# Designing a minibinder against a Telluria antitoxin domain

The target is an antitoxin Xre/MbcA/ParS toxin-binding domain-containing protein from the Telluria group, or possibly one domain of it.

Target sequence: MLGAVQLDLLEDVMDKYVRAYLTEPLERVGAIRDGVEQAELVALAADLNISVQSLRKALRVKGGAYRCSADASERILGLMALIGQVDTMVHRHNPDAKFGAAAWLGNWLNNPVGALGGIRPASLLDTMAGMAILSNLLALSGSGAFA

The binder is a helical miniprotein of 86 residues.

Starting sequence: DEFEKFFRESKEFMKKQGVSDRAFEAVHAYFKLVKGGIQGPEEALKDFEEFVKHMKKDPDKYPKKDYKVLSKVLKKLRKLIKKVQQ

Here is the predicted structure of the unmutated complex.
């Protein structure tokens, strides 16, 4: 009973991240300009197992406003897409994998990475150039690193 | 413990009242952060209060029922936090 309910919630969570990853550029521009709701940032923090305060700091997102600014929203959506990328990469190699991409990425973000000269990936979330570096690093890691 | 019981009862209450999936997911996120030890209850209360305050600004996403039900959950959370701090 509990396992089935938890599995359903996990599947719903991953759907939005995979969609963020696969969103067409023009649709992404629209979502950025509309602004991400603060409640979506809180949900993202919960899925990553990172405090909301720490996530706001990493992404340079101000609290208090109903909708985040366009620039902050671009970074938020970028991070959501990284989760979707990880999930997609894992399921490409093992379609039946039961893998918590968000929780895995949240942990990965806060651990120093040798490929980055010992930098924590979370320190690169404050720019879209940093997001691109993280996306490329994840792509180079290959499917086996996520098991 | 008292927070775990509160979270379970609140989820059941929200389901019975028929709150939107969007509102339910938002509250679930706040509870998950507290349950996991990632945030203290007081910090989560602050964020939850801001969310409930802003729900009225988007009636297309949050029917009036969502606000009414979540306001009740918020009041009970405040009381629980005060009891635990005594």
């Amino acid at each position: 009973m509990l396992g089935a309910v938890q599995l359903d919630l996990l599947e719903d969570v991953m759907d939005k991240y995979v969609r963020a990853y696969l969103t067409e550029p023009l649709e992404r521009v629209g979502a950025i300009r509309d602004g991400v709701e603060q409640a979506e940032l809180v949900a993202l923090a919960a899925d990553l197992n990172i405090s909301v305060q720490s996530l706001r700091k990493a992404l340079r997102v101000k609290g208090g406003a109903y909708r985040c600014s366009a620039d902050a929203s671009e970074r938020i959506l970028g991070l959501m897409a990284l989760i979707g990328q990880v999930d997609t990469m894992v399921h490409r190699h093992n379609p039946d994998a039961k893998f918590g991409a968000a929780a895995w990425l949240g942990n990965w973000l806060n651990n120093p990475v040798g490929a980055l000269g010992g930098i924590r990936p979370a320190s690169l979330l404050d720019t879209m150039a940093g997001m691109a570096i993280l996306s490329n690093l994840l792509a180079l890691s290959g499917s086996g690193a996520f098991a | 413990d008292e927070f775990e019981k509160f979270f379970r009862e609140s989820k059941e209450f929200m389901k019975k009242q028929g709150v939107s999936d969007r509102a339910f997911e938002a509250v679930h996120a706040y509870f998950k952060l507290v349950k996991g030890g990632i945030q203290g209850p007081e910090e989560a209360l602050k964020d939850f209060e801001e969310f409930v305050k802003h729900m009225k600004k988007d009636p297309d996403k949050y029917p009036k029922k969502d606000y009414k039900v979540l306001s009740k959950v918020l009041k009970k959370l405040r009381k629980l936090i005060k009891k635990v701090q005594q």

The target's site includes a small hydrophobic patch on a helix (Ala39, Val42, Ala43 and Ala46). A loop from Asn49 to Ser51 leads on to Val52 and Arg56, while other loops supply Glu37 and the stretch from Gly64 to Arg67.

Every structure and binding outcome here is computed, with no experimental measurement behind it.

## Trial 1

With isoleucine in place of Ala29 and valine in place of Gln39, how well does the binder bind? It is predicted to bind far less well than the starting design, which is kept.

The binder's Ala29, on helix 2, rests against the target's Val42 and Ala43. Its loop residue Gln39 touches target Ser51 and Val52 and hydrogen-bonds to the Val52 backbone. The variant cannot be placed reliably on the target. Isoleucine may crowd a tight spot, and valine's side chain cannot hydrogen-bond, but their effects are not separated.

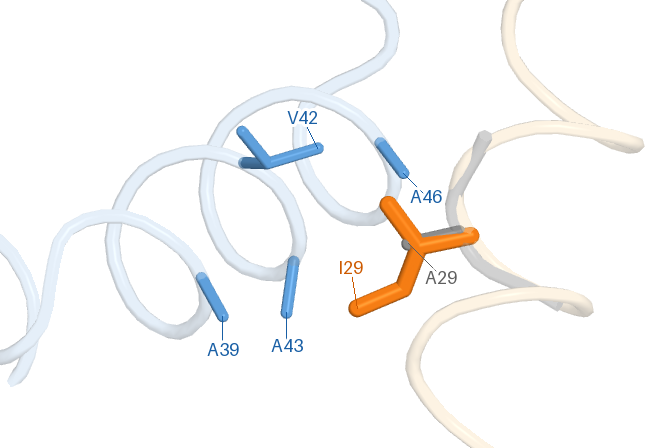
Isoleucine (orange) in place of Ala29 (gray), laid onto the earlier pose beside target Ala39, Val42, Ala43 and Ala46 (blue). Only one of the repeated predictions is pictured each time, with dashes for its possible hydrogen bonds; the text counts only contacts that most of the models share.

## Trial 2

Can phenylalanine in place of Tyr62 out-bind the best design so far? No, it is predicted to fall far short, and it is dropped.

Tyr62, in a binder loop, hydrogen-bonds to the target's Glu37. Phenylalanine keeps the ring but lacks the hydroxyl, and no convincing complex emerges. This suggests that the hydroxyl's bond to the acid is an important anchor.

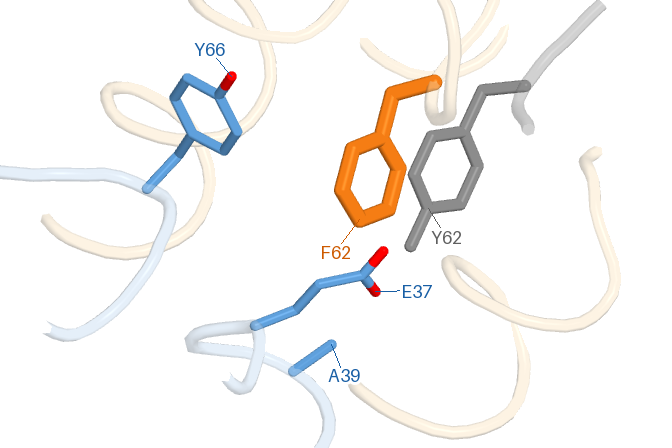
Phenylalanine in place of Tyr62, with target Glu37, Ala39 and Tyr66.

## Trial 3

If we put asparagine in place of Ile38, do we lose affinity? Yes, predicted affinity falls steeply, so the starting design stays.

From the binder loop after helix 2, Ile38 lies against the target's Asn49, Ile50 and Ser51. With polar asparagine, the binder's position becomes uncertain, perhaps because this design relies on that nonpolar packing to hold one edge of the interface.

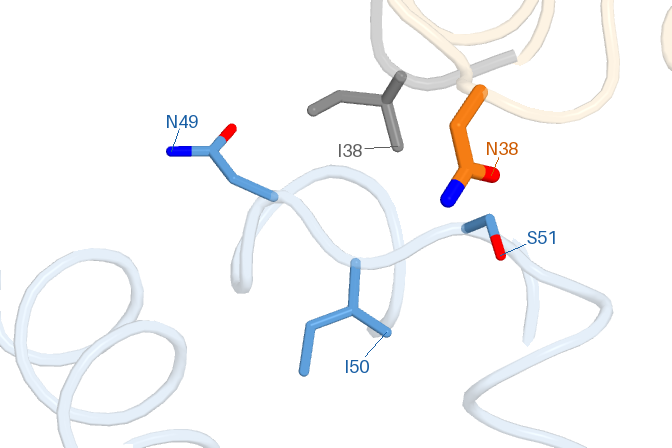
Asparagine in place of Ile38, laid onto the earlier pose beside target Asn49, Ile50 and Ser51.

## Trial 4

Should phenylalanine in place of Leu77 be considered a downgrade? No, it is a predicted upgrade, and Phe77 is carried forward.

This position is on binder helix 4, and neither side chain has a lasting contact with the target. The larger ring might fill out the binder's own core, but the interface contacts do not explain the gain.

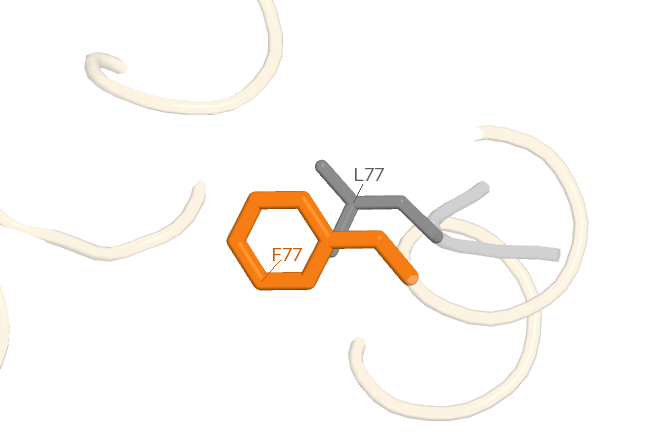
Phenylalanine in place of Leu77, with no target residue near enough to draw.

## Trial 5

Does asparagine in place of Ile38 compromise binding in the design carrying Phe77? Yes, modelled binding suffers severely, and isoleucine stays.

The binder's Ile38 still leans on target Asn49, Ile50 and Ser51, and its replacement again leaves no dependable binding arrangement. Whatever Phe77 contributes, it apparently cannot make up for this mutation.

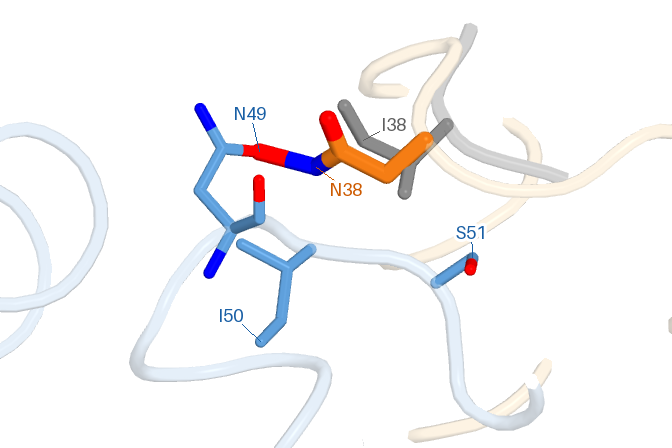
Asparagine in place of Ile38, with target Asn49, Ile50 and Ser51.

## Trial 6

With threonine in place of Tyr67, how well does the binder bind? Far less well than before, by prediction, so the mutation is discarded.

Tyr67, on binder helix 4, makes no consistent contact with the target, yet the threonine variant finds no clear placement. Lost contacts do not account for this. A small, branched side chain may support the binder's fold less well than the aromatic ring does.

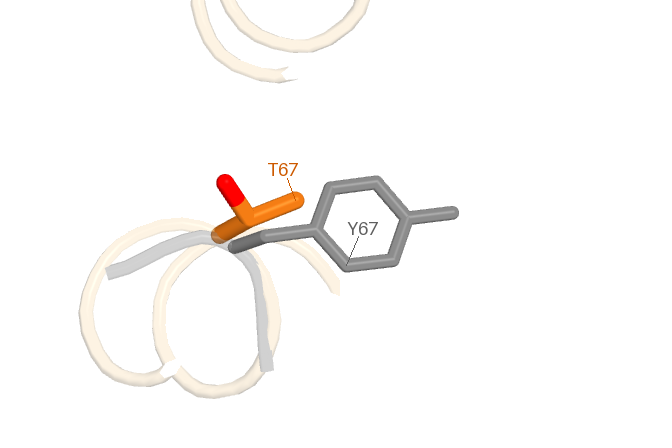
Threonine in place of Tyr67, laid onto the earlier pose, with no target residue near enough to draw.

## Trial 7

Can a variant with leucine in place of Asp47 and histidine in place of Asp58 out-bind the best design so far? No, its computed binding is weaker, and neither mutation is kept.

The binder's Asp47, on helix 3, sits against target Val42, whereas leucine only grazes Val52. Its loop residue Asp58, though close to the like-charged target Glu37, hydrogen-bonds to and rests on target Tyr66, which histidine merely brushes.

Elsewhere, binder Arg22 gains a salt bridge to Glu37, but binder Lys32 and His54 lose their hydrogen bonds to the target's backbone, and Gln39 loses its packing against target Val52. These losses plausibly outweigh the new bridge, though neither mutation can be blamed alone.

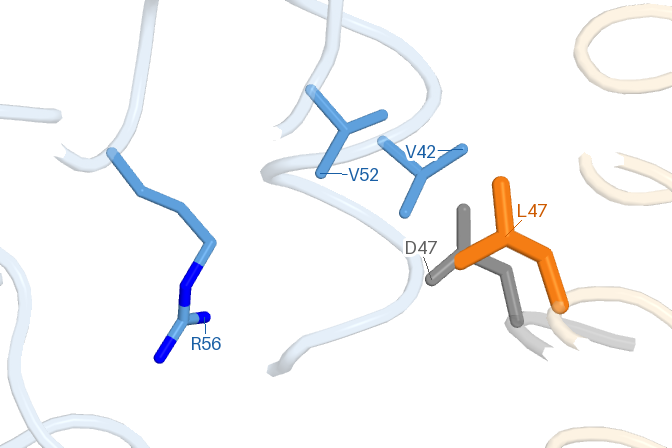
Leucine in place of Asp47, with target Val42, Val52 and Arg56.

## Trial 8

If we put asparagine in place of Ile38 and phenylalanine in place of Tyr62, do we lose affinity? Yes, expected affinity drops sharply, and both are discarded.

The pair removes the isoleucine lying along the target's Asn49 to Ser51 loop and the hydroxyl that bonds to its Glu37. No trustworthy complex results, in keeping with each mutation's earlier showing alone.

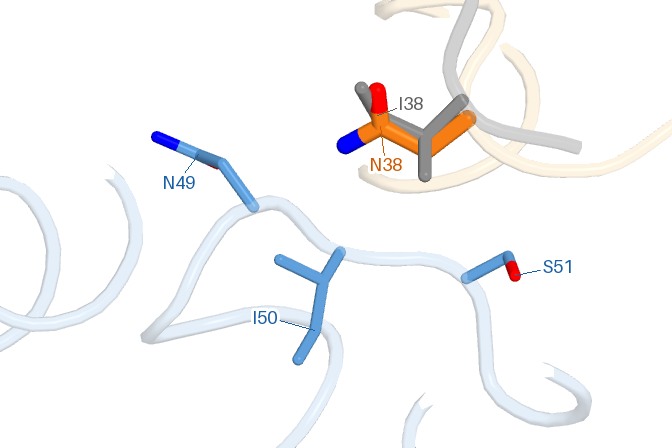
Asparagine in place of Ile38, overlaid on the earlier pose with target Asn49, Ile50 and Ser51.

## Trial 9

Is aspartate in place of Glu50 a downgrade from the best design so far? No, it is a computed upgrade, and Asp50 joins Phe77.

On binder helix 3, both the old and new residues only skim the target's Gly64. Aspartate keeps the negative charge on a shorter, less flexible side chain, but the contacts offer no clear reason for the improvement.

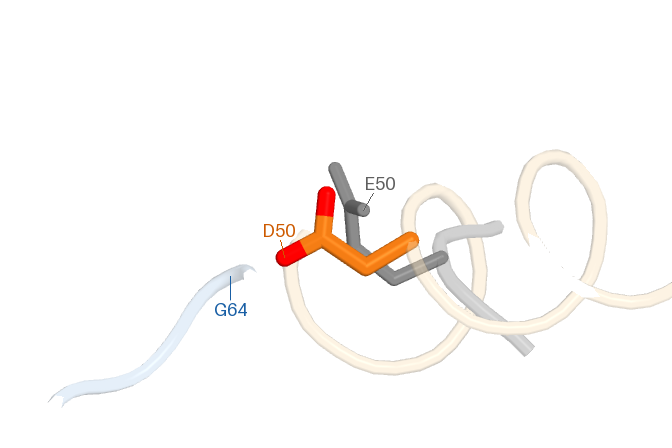
Aspartate in place of Glu50, with target Gly64.

## Trial 10

Do serine in place of Ala23 and asparagine in place of Gly36 compromise binding? No, they improve predicted binding, and both are carried forward.

Both lie on binder helix 2. Position 23 has no regular contact with the target before or after. Gly36 has none either, but Asn36 hydrogen-bonds to the target's Asn49. An amide can donate and accept hydrogen bonds, which suits this polar loop. The new bond is a likely source of the gain, although neither mutation is tested alone.

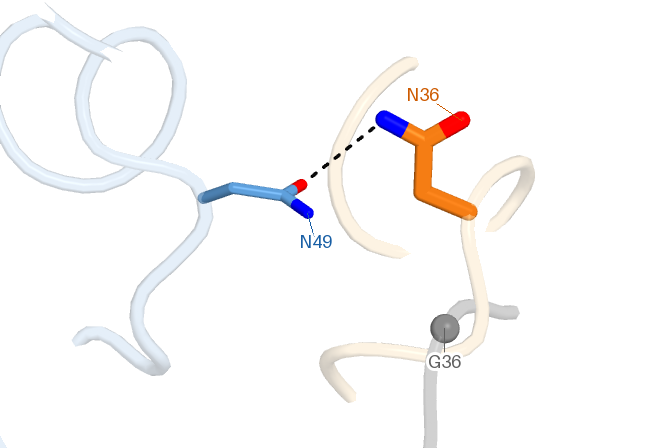
Asparagine in place of Gly36, with target Asn49.

## Trial 11

With asparagine in place of Ile38, how well does this updated binder bind? About as well as before, according to the prediction, so the best design so far keeps Ile38.

Where isoleucine lies against all three target loop residues, Asn38 hydrogen-bonds to Asn49 and still touches Ile50 and Ser51. Its backbone also bonds to that of target Val52. Binder Leu33 gains contact with target Ala45 and Val52. In exchange, binder Gln39 loses its Ser51 contact and its bond to Val52, and binder Asp47 leaves target Val42.

The gains and losses seem to balance. Nearby Asn36 may now secure this edge of the binder, although Ser23 and Asp50 have also arrived since this mutation was last tried.

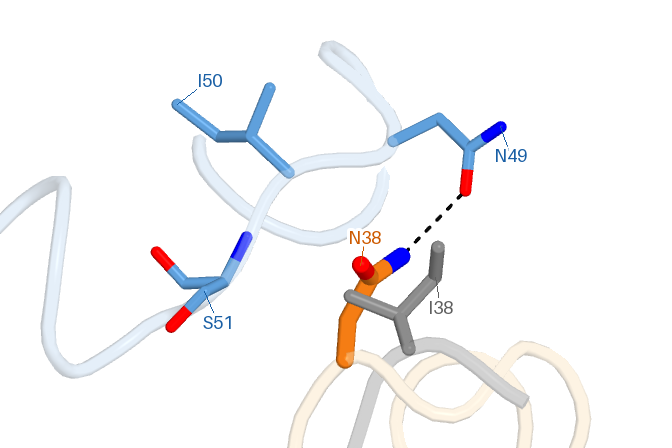
Asparagine in place of Ile38, beside target Asn49, Ile50 and Ser51.

## Trial 12

Can a variant with histidine in place of Asp58 and arginine in place of Lys83 out-bind the best design so far? No, it falls far short in the prediction and is set aside.

Position 83, on binder helix 4, has no lasting target contact either way. Binder Asp58 hydrogen-bonds to target Tyr66, whereas His58 bonds to the backbone of Gly64 and Tyr66 and nestles against Ala65 and Tyr66.

The binder shifts, however. Its Arg22 reaches target Glu37 and Ala39, and its Leu33 meets Asn49. Meanwhile its Gln39 stops packing against Val52, and its Asp47 loses both Val42 and a salt bridge to Arg56. The new contacts appear to be a poor trade for the old.

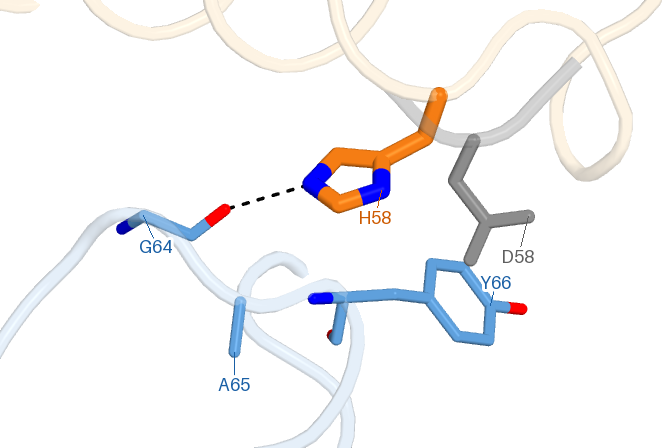
Histidine in place of Asp58, with the old binder laid onto the new pose beside target Gly64, Ala65 and Tyr66.

## Trial 13

If we put only histidine in place of Asp58, do we lose affinity? Yes, modelled affinity falls a long way, and Asp58 stays.

The binder shifts with the same gains and losses as in the previous trial, so histidine is enough to cause them without Arg83. It removes a negative charge near the target's Glu37, but fitting its ring against Ala65 and Tyr66 seems to pull the binder off anchors elsewhere.

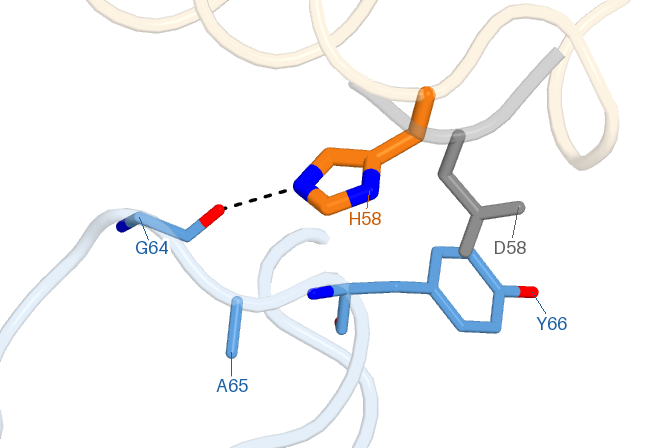
Histidine in place of Asp58, with target Gly64, Ala65 and Tyr66 and the old binder overlaid on the new pose.

## Trial 14

Should lysine in place of Arg22, together with leucine in place of Asp47, count as a downgrade? Yes, a large predicted downgrade, and neither is kept.

Arg22, on binder helix 2, has no stable partner on the target. The binder's Asp47 touches target Val42 and pairs with Arg56, a salt bridge that leucine cannot form. The variant has no well-defined binding position. Losing the acid is a reasonable suspect, since both variants carrying Leu47 fare worse, but each includes a second mutation.

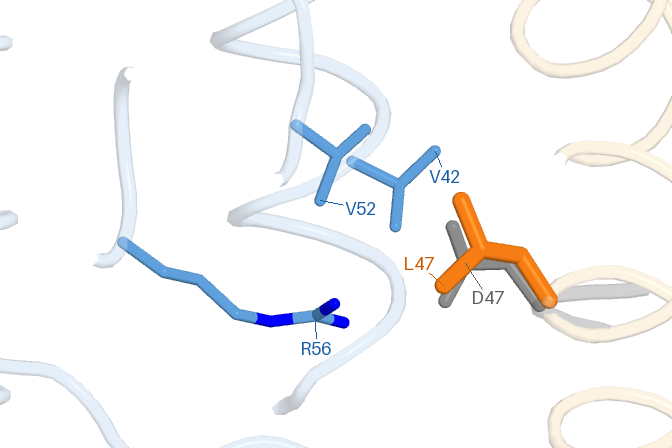
Leucine in place of Asp47, laid onto the earlier pose beside target Val42, Val52 and Arg56.

## Trial 15

Does aspartate in place of Lys61 compromise binding? Yes, it greatly weakens computed binding, and lysine stays.

In its binder loop, Lys61 lies against the target's Glu37 and forms a salt bridge with it, despite the nearby positive Arg67. Aspartate reverses this, pairing with Arg67 while facing the like charge of Glu37.

The binder moves. Its Arg22 picks up Glu37 and its Tyr62 meets target Tyr66, but its Lys32 loses the bond to target Ala46, and its Gln39 and Asp47 lose their packing against Val52 and Val42. Glu37 therefore seems the more useful partner for this position.

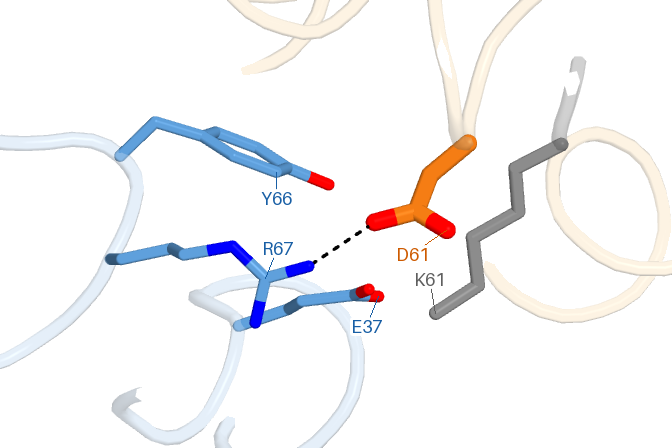
Aspartate in place of Lys61, with target Glu37, Tyr66 and Arg67.

## Trial 16

With glutamate in place of Lys16 and asparagine in place of Ile38, how well does the binder bind? It is expected to bind about as well as before, and neither mutation is adopted.

Position 16, on binder helix 1, has no persistent target contact with either charge. Asn38 again bonds to target Asn49 and the Val52 backbone while touching Ile50 and Ser51, and binder Leu33 gains Ala45 and Val52. Binder Gln39 gives up Ser51 and its bond to Val52, and binder Ala29 leaves Val42. Again the exchange looks roughly even.

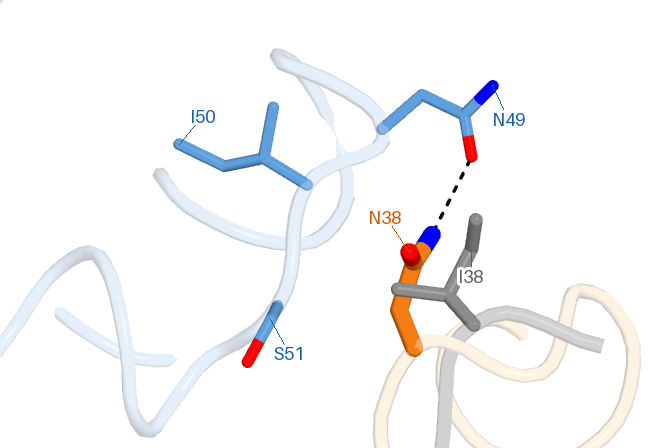
Asparagine in place of Ile38, next to target Asn49, Ile50 and Ser51.

## Which design comes out best?

The design from trial 10 is the overall best, with a confidently modelled interface and far better predicted binding than the start. It carries serine in place of Ala23, asparagine in place of Gly36, aspartate in place of Glu50 and phenylalanine in place of Leu77.

Final sequence: DEFEKFFRESKEFMKKQGVSDRSFEAVHAYFKLVKNGIQGPEEALKDFEDFVKHMKKDPDKYPKKDYKVLSKVLKKFRKLIKKVQQ

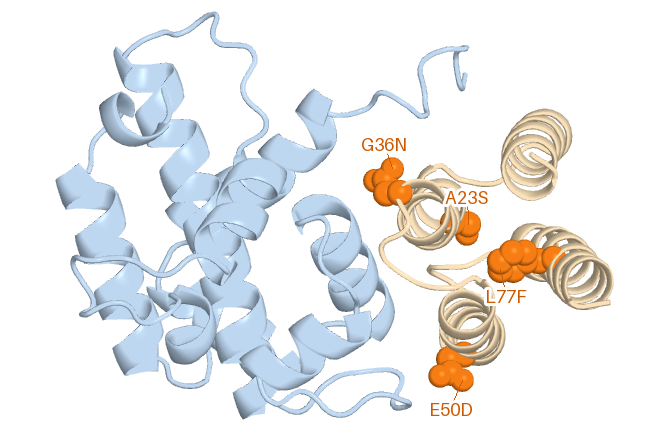
The whole final complex, with the target pale blue, the binder pale orange and side chains that differ from the start as orange spheres.

## What does this target want from a binder?

The predictions favor a nonpolar centre held by polar anchors. Binder Ala29, Tyr30, Leu33 and Phe51 cover the target's alanine and valine patch, and position 29 may need to stay small. Around them, binder Lys32, Gln39 and His54 hydrogen-bond to the target's backbone.

At the target's Glu37, they favor a positive side chain at binder position 61 and a tyrosine hydroxyl at 62. Aspartate is preferred to histidine at 58, facing target Tyr66, and an acid probably suits 47, facing target Arg56.

Along the target's Asn49 loop, the favored design offers an amide at 36 and isoleucine at 38. Asparagine at 38 ties only in designs already carrying Ser23, Asn36 and Asp50. Away from the interface, aromatic residues are favored at binder positions 67 and 77, possibly to support the fold.

The predictions argue against removing the hydroxyl at 62, reversing the charge at 61, or adding local contacts that shift the binder off its other anchors.